# Replacements in a minibinder against the thioesterase PaaI

An arginine in a loop of acyl-coenzyme A thioesterase PaaI marked this binding site, beside a stretch of β-sheet bearing both hydrophobic and polar side chains. The design facing it was a helical minibinder of 93 residues. All structures and binding outcomes described here were computed, and none was measured.

Target sequence: MSVGEKDKFAKHCGIELIEAGEGRAKAKMEIQPFHFNGVGIVQGGAIFTLADLTFAAASNSHDHVAVAINTNISFIKATKSGTLYAEAKEINPRGRVGSYSVTVTNDEEEVIAVFEGLAYRKF

Starting binder sequence: SEEEEEEFQALLEDPDNRIVANRIGRLARSVARAAGMDEEEAEEGARAVFVVFARAERNGDSDDEVERQAYQALSNRFSDPALVKLVYDIFFQ

Predicted structure:
């Protein structure tokens, strides 16, 4: 099973992994009422989960295992409807620590959040 | 050591290494601050570990060798075993 298929919490959130390979990954999440926080916008935790799954898929898209050691997210724009898309990109293809950037966008390609992840690569 | 510092500075000529090293350094400072330990010392330890990683990439060292060399580099730098553990566990928990 892929990283996305084993992540029960991400499945509960409605996150679907679109693709992963060569240090890249894409995922999406259709916004539902259960994603909302107390003020009626998508909860930061749901956005984080989407970005985190995408990072895990990208960092584990090679022949080696990668374990997360640090993540950061910045929330740029509130969102209430539509679909969120996450795209992860690998910064450094070699080295024991991998750095990844994940951008979360909406249907209008507006940036909703930016995420950075560090993973230790096991060989 | 002065040799380790020179080696670290040479690594920073690669933009990818600068990004990774800076993020590792900030992480080490944050973990040290949370633990009530010296941020600058923790960052220095993380730099030493980054040099170990660069040498391992060049040499093809196994995971076991990398972990041992990282522990050795931290132990040579710090007498306080709590600081050694703090920085080591960032990477090898």
């Amino acid at each position: 099973m892929s990283v996305g298929e084993k992540d029960k919490f991400a499945k509960h959130c409605g996150i679907e992994l679109i693709e992963a390979g060569e240090g890249r990954a894409k995922a999406k999440m259709e916004i539902q009422p259960f994603h909302f926080n107390g003020v009626g916008i998508v909860q930061g935790g749901a956005i984080f989960t989407l970005a985190d799954l995408t990072f895990a898929a990208a960092s584990n898209s090679h022949d080696h295992v990668a374990v997360a050691i640090n993540t950061n997210i910045s929330f740029i724009k509130a969102t209430k409807s539509g679909t969120l898309y996450a795209e992860a990109k690998e910064i450094n293809p070699r080295g024991r620590v991998g750095s990844y950037s994940v951008t979360v966008t909406n249907d209008e390609e507006e940036v909703i959040a930016v995420f950075e992840g560090l993973a230790y690569r096991k060989f | 050591s002065e040799e380790e510092e020179e080696e670290f500075q040479a690594l920073l000529e690669d933009p990818d290494n600068r990004i990774v090293a800076n993020r590792i350094g900030r992480l080490a400072r944050s973990v040290a601050r949370a633990a009530g330990m010296d941020e600058e010392e923790a960052e220095e330890g993380a730099r030493a570990v980054f040099v170990v990683f660069a040498r391992a990439e060049r040499n093809g060292d196994s995971d076991d060798e990398v972990e041992r060399q990282a522990y050795q580099a931290l132990s040579n730098r710090f007498s306080d075993p709590a600081l050694v553990k703090l920085v080591y566990d960032i990477f090898f928990q």

In the starting model, the target's Arg96 met binder residues Phe53, Asp61 and Asp63. The binder's second helix lay across the sheet, while its Phe91 and Phe92 reached the target's Ile69, Val97 and Tyr120. Each step was made on the best design so far and compared with it.

## Step 1: p.Arg23Gln

With p.Arg23Gln, the starting design was predicted to be outperformed as a binder. Arg23, in helix 2, had hydrogen-bonded to target Ser99, lain against Leu118 and formed a salt bridge with Glu116. Glutamine gave up Glu116 but kept the other contacts, suggesting that a shorter, neutral hydrogen-bonding group suited this spot. The replacement was carried forward.

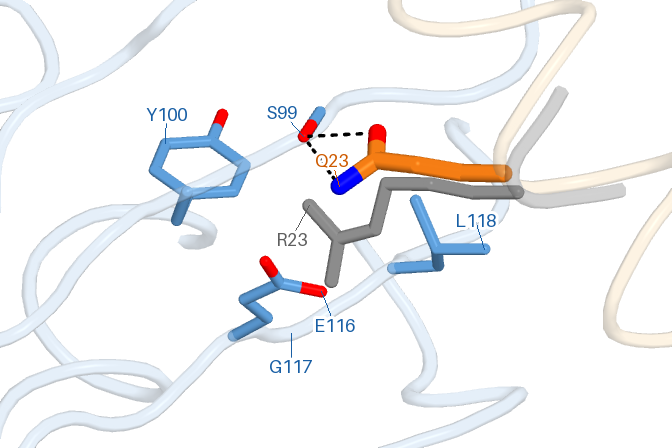
The p.Arg23Gln replacement, with the old side chain in gray, the new one in orange, and target Ser99, Tyr100, Glu116, Gly117 and Leu118 in blue. Only one of the repeated predictions is pictured each time, with dashes for its possible hydrogen bonds; the text goes by what most predictions agree on, which may be fewer bonds.

## Step 2: p.Ala10Arg/p.Met37Gln/p.Val51Ile

Edited by p.Ala10Arg/p.Met37Gln/p.Val51Ile, the binder was expected to bind about as strongly. These positions, in helix 1, a loop and helix 3, had no lasting contact with the target before or after, which probably explained the indifference. The replacements were not kept.

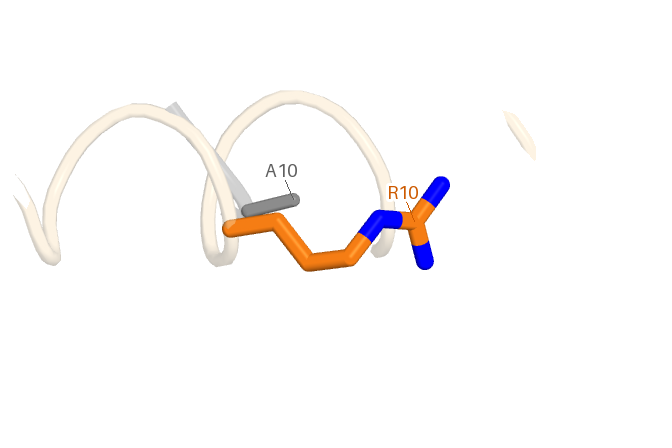
The p.Ala10Arg replacement, with no target residue near enough to be drawn.

## Step 3: p.Gln23Thr

For the p.Gln23Thr variant, predicted binding strength shrank sharply. Threonine still touched target Leu118 but lost the hydrogen bond to Ser99, probably because its hydroxyl sat too close to the backbone to reach. Binder Ile19 and Val20 also lost contact with target Ile91 and Asn92, respectively. Gln23 stayed.

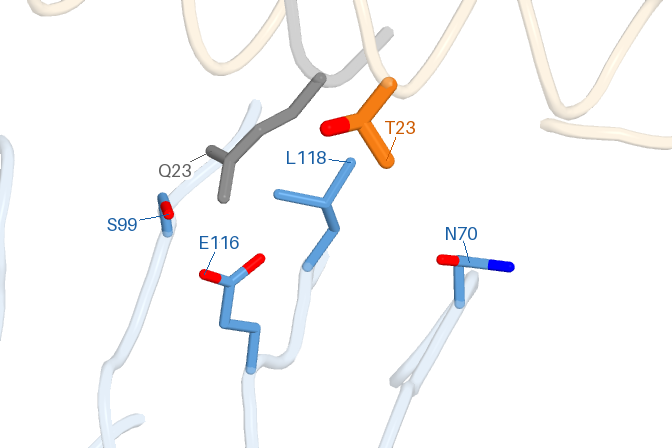
The p.Gln23Thr replacement beside target Asn70, Ser99, Glu116 and Leu118.

## Step 4: p.Gln23Ala/p.Phe50Leu/p.Asp63Tyr

Against p.Gln23Ala/p.Phe50Leu/p.Asp63Tyr, the best design so far remained by far the better predicted binder. Ala23 kept target Leu118 but could not bond to Ser99. In helix 3, Leu50 grazed target Val97, where phenylalanine had made no regular contact. In helix 4, Tyr63 leaned on target Tyr120 and Lys122, giving up aspartate's salt bridge to Arg96 and hydrogen bond to the Phe123 backbone. The lost polar contacts were plausible causes, though no single replacement could be blamed. All were dropped.

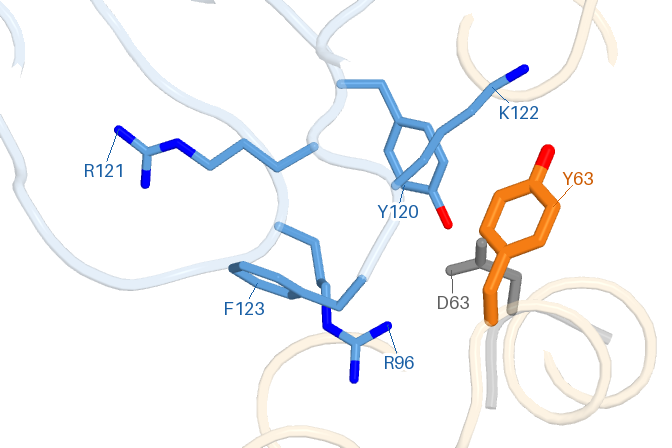
The p.Asp63Tyr replacement among target Arg96, Tyr120, Arg121, Lys122 and Phe123.

## Step 5: p.Ile24Val/p.Val31Arg/p.Phe50Tyr

After p.Ile24Val/p.Val31Arg/p.Phe50Tyr, the binder was predicted to bind more strongly. In helix 2, Ile24 had rested on target Val97, whereas the smaller valine only brushed Val97 and Leu118. Further along, Val31 had made no stable contact, but the long arginine donated a hydrogen bond to the backbone of target Ile69. Position 50 stayed out of regular contact. The new bond may have helped, although this step did not isolate it. All three replacements were carried forward.

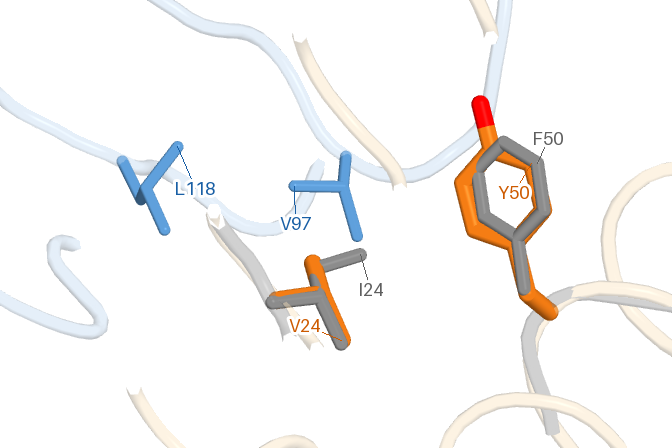
The p.Ile24Val/p.Phe50Tyr replacements with target Val97 and Leu118.

## Step 6: p.Leu27Pro/p.Phe53Met/p.Ser62Met

For p.Leu27Pro/p.Phe53Met/p.Ser62Met, computed binding strength fell steeply. Each position kept its target partners: Asn70 for Pro27, Arg96, Val97 and Tyr120 for Met53 in helix 3, and a faint touch of Arg96 for Met62 in a loop. Binder Arg31 lost its bond to target Ile69, while binder Arg26 and Asp63 gained polar contacts with target Glu116 and Tyr120. Proline may have distorted helix 2, or methionine may have filled the ring's space poorly. The set was discarded.

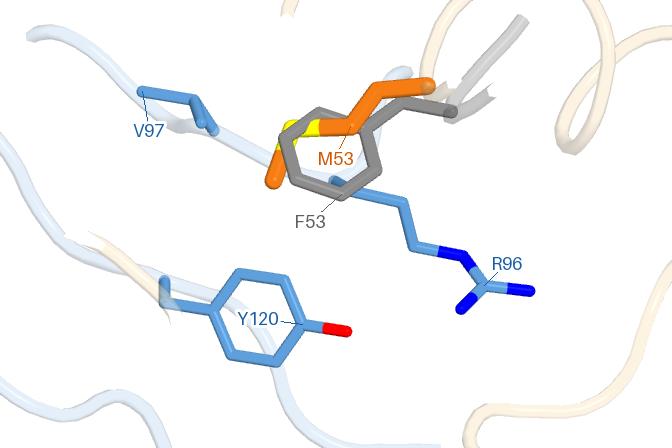
The p.Phe53Met replacement with target Arg96, Val97 and Tyr120.

## Step 7: p.Asp16Gln

With p.Asp16Gln, the best design so far was roughly matched in predicted binding. Like aspartate, this helix 2 glutamine lay against target Asn92, and it added a hydrogen bond to the Ile91 backbone. That bond perhaps only replaced one with water. Asp16 was retained.

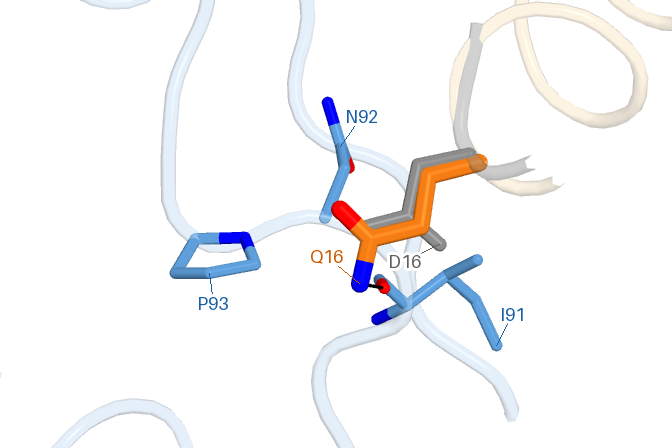
The p.Asp16Gln replacement next to target Ile91, Asn92 and Pro93.

## Step 8: p.Gln23Phe

Carrying p.Gln23Phe, the binder was expected to bind far less strongly. The ring spread over target Glu116, Gly117 and Leu118 but offered Ser99 no hydrogen bond. Neither the broader contact nor a new salt bridge from binder Arg26 to target Glu116 appeared to compensate, and glutamine stayed.

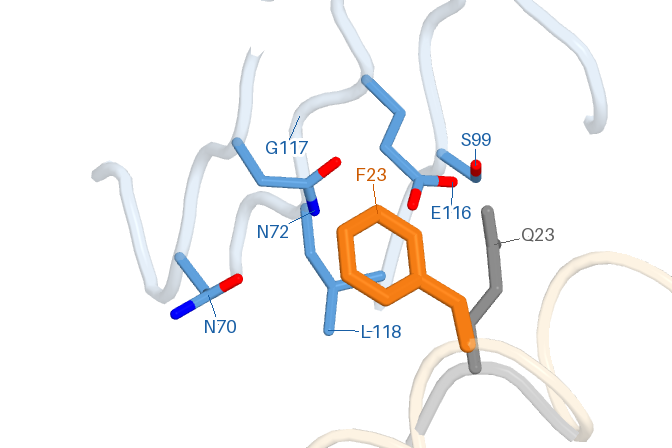
The p.Gln23Phe replacement with target Asn70, Asn72, Ser99, Glu116, Gly117 and Leu118.

## Step 9: p.Val66Ala/p.Phe91Ala/p.Phe92Leu

For p.Val66Ala/p.Phe91Ala/p.Phe92Leu, predicted binding strength dropped greatly. Val66 in helix 4 had skimmed target Arg96 and Tyr120, while Phe91 in helix 5 and Phe92 just beyond it had covered target Val97 and Tyr120. The variant could not be placed reliably on the target, so its contacts were unknown. Shrinking these hydrophobic side chains together may have undermined the interface, the binder's fold or both. None of the replacements was kept.

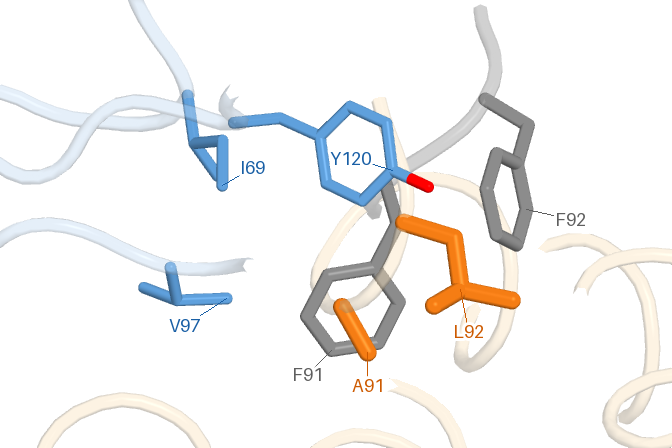
The p.Phe91Ala/p.Phe92Leu replacements, superimposed on the earlier design's pose, with target Ile69, Val97 and Tyr120.

## Step 10: p.Gln23Ser/p.Phe53Met/p.Glu57Phe

Beside p.Gln23Ser/p.Phe53Met/p.Glu57Phe, the best design so far was modelled as much the better binder. Ser23 hydrogen-bonded to target Glu116 instead of Ser99, and Met53 kept phenylalanine's partners. In helix 3, Phe57 traded glutamate's salt bridge with target Arg94 for packing against Arg94, Gly95, Arg96 and Phe123. Binder Arg31 also let go of target Ile69. The missing Ser99 bond echoed earlier losses, but its share could not be separated. The set was dropped.

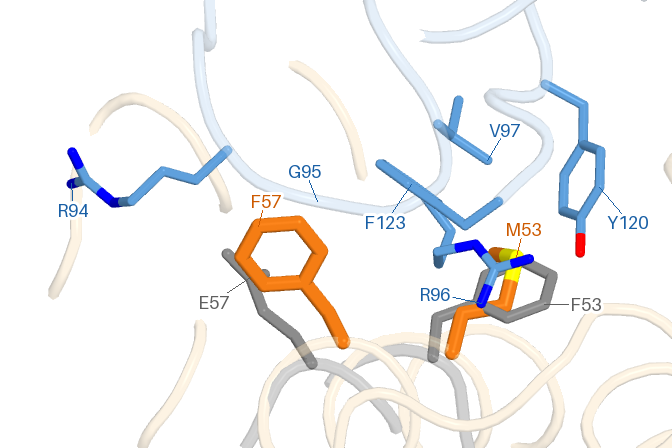
The p.Phe53Met/p.Glu57Phe replacements with target Arg94, Gly95, Arg96, Val97, Tyr120 and Phe123.

## Step 11: p.Asp63Ser

Edited by p.Asp63Ser, the binder was predicted to bind about as strongly. Serine lost the salt bridge to target Arg96 but stayed against Lys122 and hydrogen-bonded to Tyr120 and the Phe123 backbone. The backbone of binder Ala56 picked up target Arg96. These bonds seemed to offset the lost charge pair, and Asp63 remained.

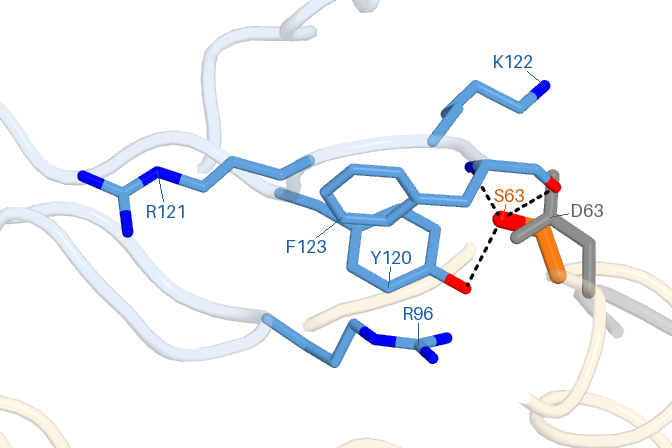
The p.Asp63Ser replacement among target Arg96, Tyr120, Arg121, Lys122 and Phe123.

## Step 12: p.Glu57Asp

For the p.Glu57Asp variant, computed binding strength persisted. The shorter acid moved its salt bridge from target Arg94 to Arg96, suggesting that either arginine of this loop could serve. Glu57 was retained.

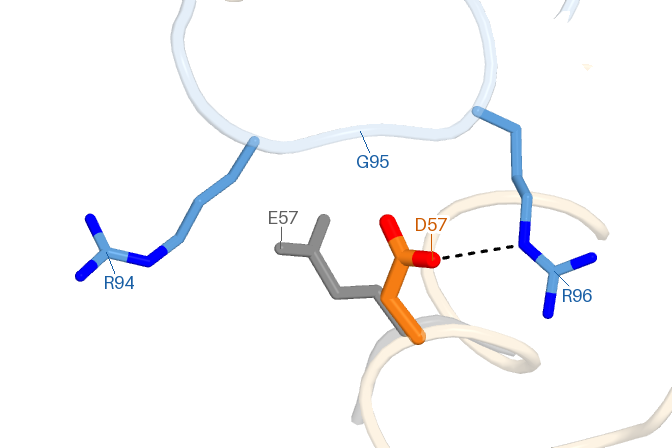
The p.Glu57Asp replacement beside target Arg94, Gly95 and Arg96.

## Step 13: p.Gln23Lys/p.Phe53Leu/p.Glu57Ile

Compared with p.Gln23Lys/p.Phe53Leu/p.Glu57Ile, the best design so far was the better predicted binder. Lys23 kept target Ser99 and Leu118 and paired with Glu116, much as the original arginine had. Leu53 held target Arg96 and Tyr120 but lost Val97, and Ile57 exchanged the salt bridge to target Arg94 for contact with Gly95 and Arg96. Any of these changes could have contributed, and none was carried forward.

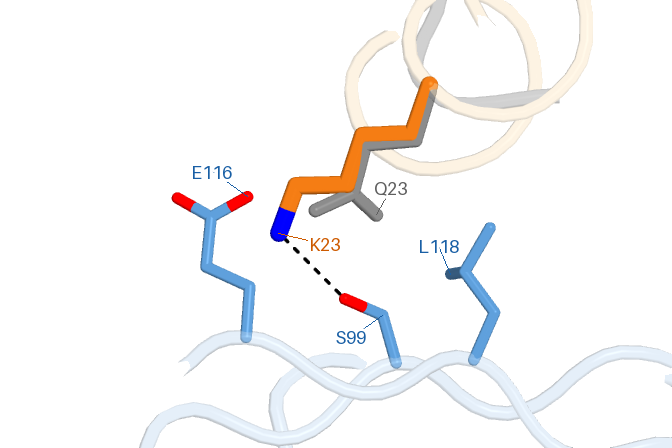
The p.Gln23Lys replacement with target Ser99, Glu116 and Leu118.

## Step 14: p.Glu57Gly/p.Asp63Glu/p.Ile90Gly

After p.Glu57Gly/p.Asp63Glu/p.Ile90Gly, the binder was expected to bind much less strongly. Gly57 lost the salt bridge to target Arg94. Glu63 kept its charge but lost aspartate's bonds, merely skirting target Arg96, Tyr120, Lys122 and Phe123. Position 90, in helix 5, stayed in marginal contact with target Ile69. Beyond the lost polar contacts, the glycines may have loosened their helices. The set was discarded.

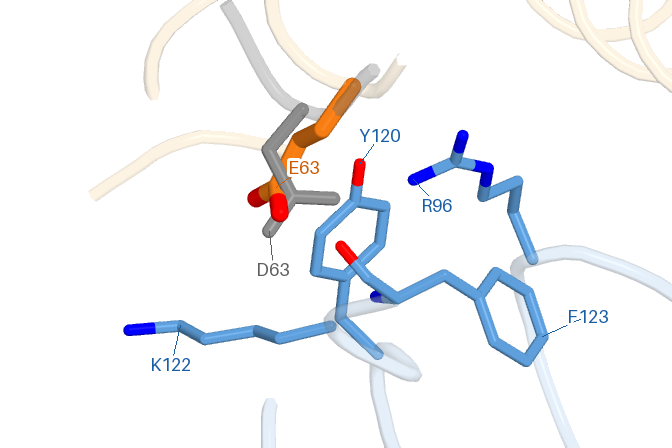
The p.Asp63Glu replacement with target Arg96, Tyr120, Lys122 and Phe123.

## Step 15: p.Ile90Glu

For p.Ile90Glu, predicted binding strength held about level. Both side chains only grazed target Ile69, so this position probably lay far enough toward the rim to accept a charge. Binder Val24 settled onto target Val97, while binder Arg31 lost its bond to target Ile69. Ile90 stayed.

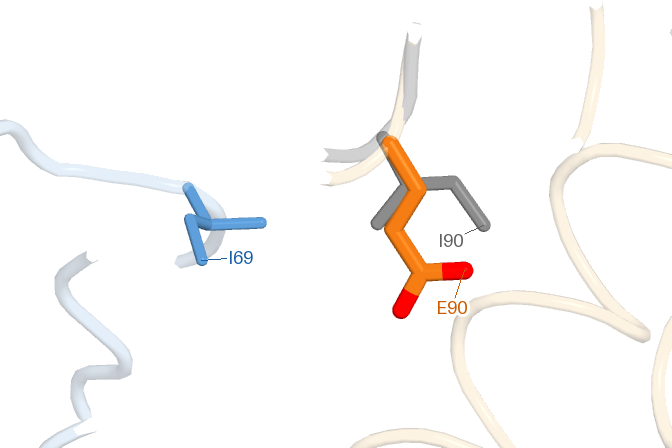
The p.Ile90Glu replacement near target Ile69.

## Step 16: p.Glu39Pro

With p.Glu39Pro, the best design so far was about equalled as a modelled binder. Neither residue engaged the target, and a new salt bridge between binder Arg26 and target Glu116 brought no evident gain. Proline was probably tolerated because it sat near the start of helix 3, where no backbone amide hydrogen was needed. It was not kept.

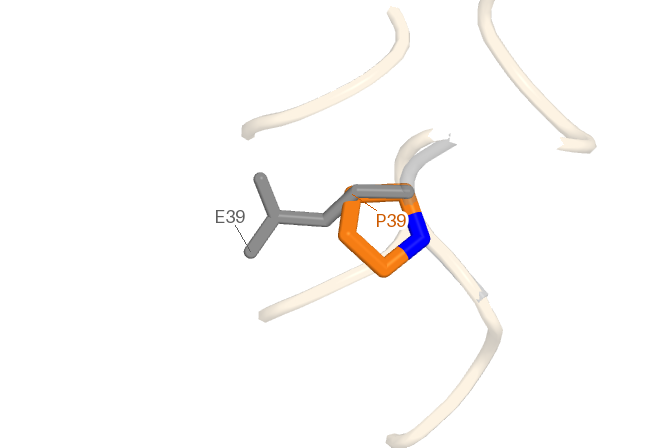
The p.Glu39Pro replacement, with no target residue close enough to appear.

## Step 17: p.Asp16Glu

Bearing p.Asp16Glu, the binder was predicted to bind about as strongly. The longer acid rested on target Asn92 as aspartate had, consistent with a position that accepted several polar side chains. Asp16 remained.

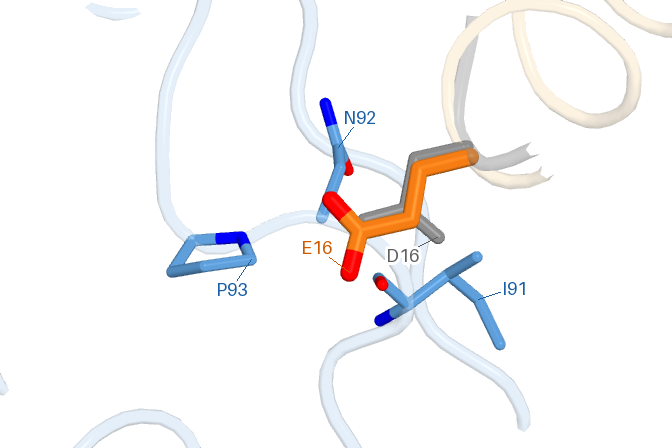
The p.Asp16Glu replacement next to target Ile91, Asn92 and Pro93.

## The resulting design: p.Arg23Gln/p.Ile24Val/p.Val31Arg/p.Phe50Tyr

The best design overall combined steps 1 and 5. It was predicted to bind more strongly than the start, with a confidently modelled interface.

Final binder sequence: SEEEEEEFQALLEDPDNRIVANQVGRLARSRARAAGMDEEEAEEGARAVYVVFARAERNGDSDDEVERQAYQALSNRFSDPALVKLVYDIFFQ

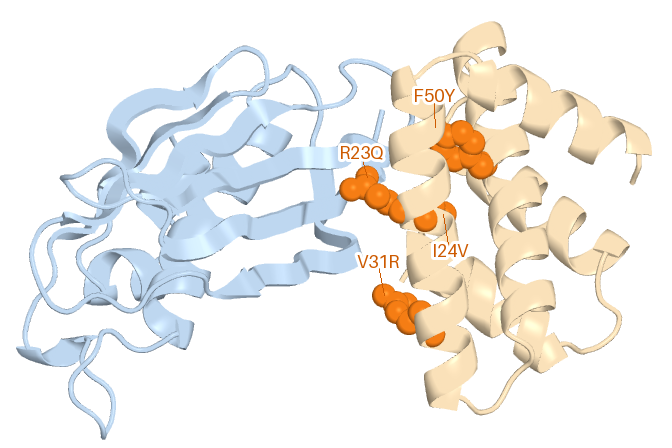
The whole final complex, with the target in pale blue, the binder in pale orange and the side chains that differ from the start as orange spheres.

## What the predictions favored

The clearest preference was for glutamine at binder position 23, hydrogen-bonded to target Ser99 and resting on Leu118. Every variant there that lost the Ser99 bond fared far worse, with threonine and phenylalanine tested alone. Arginine kept the bond but trailed glutamine despite its salt bridge.

The favored design covered target Val97 and Tyr120 with binder Val20, Phe53, Phe91 and Phe92, although the rings were only ever replaced alongside other changes. An acid of either length at binder position 57 suited the target's Arg94 and Arg96 loop, and a short polar residue at 63, aspartate or serine, suited the backbone of target Phe123. Binder Val24, Arg31 and Tyr50 were favored as a group, and the bond from Arg31 was once lost without a net penalty.

The predictions argued against combinations that trimmed the aromatic residues, enlarged position 63, or put proline or glycine within the contacting stretches of helix. Replacements at the rim or away from the target made little predicted difference.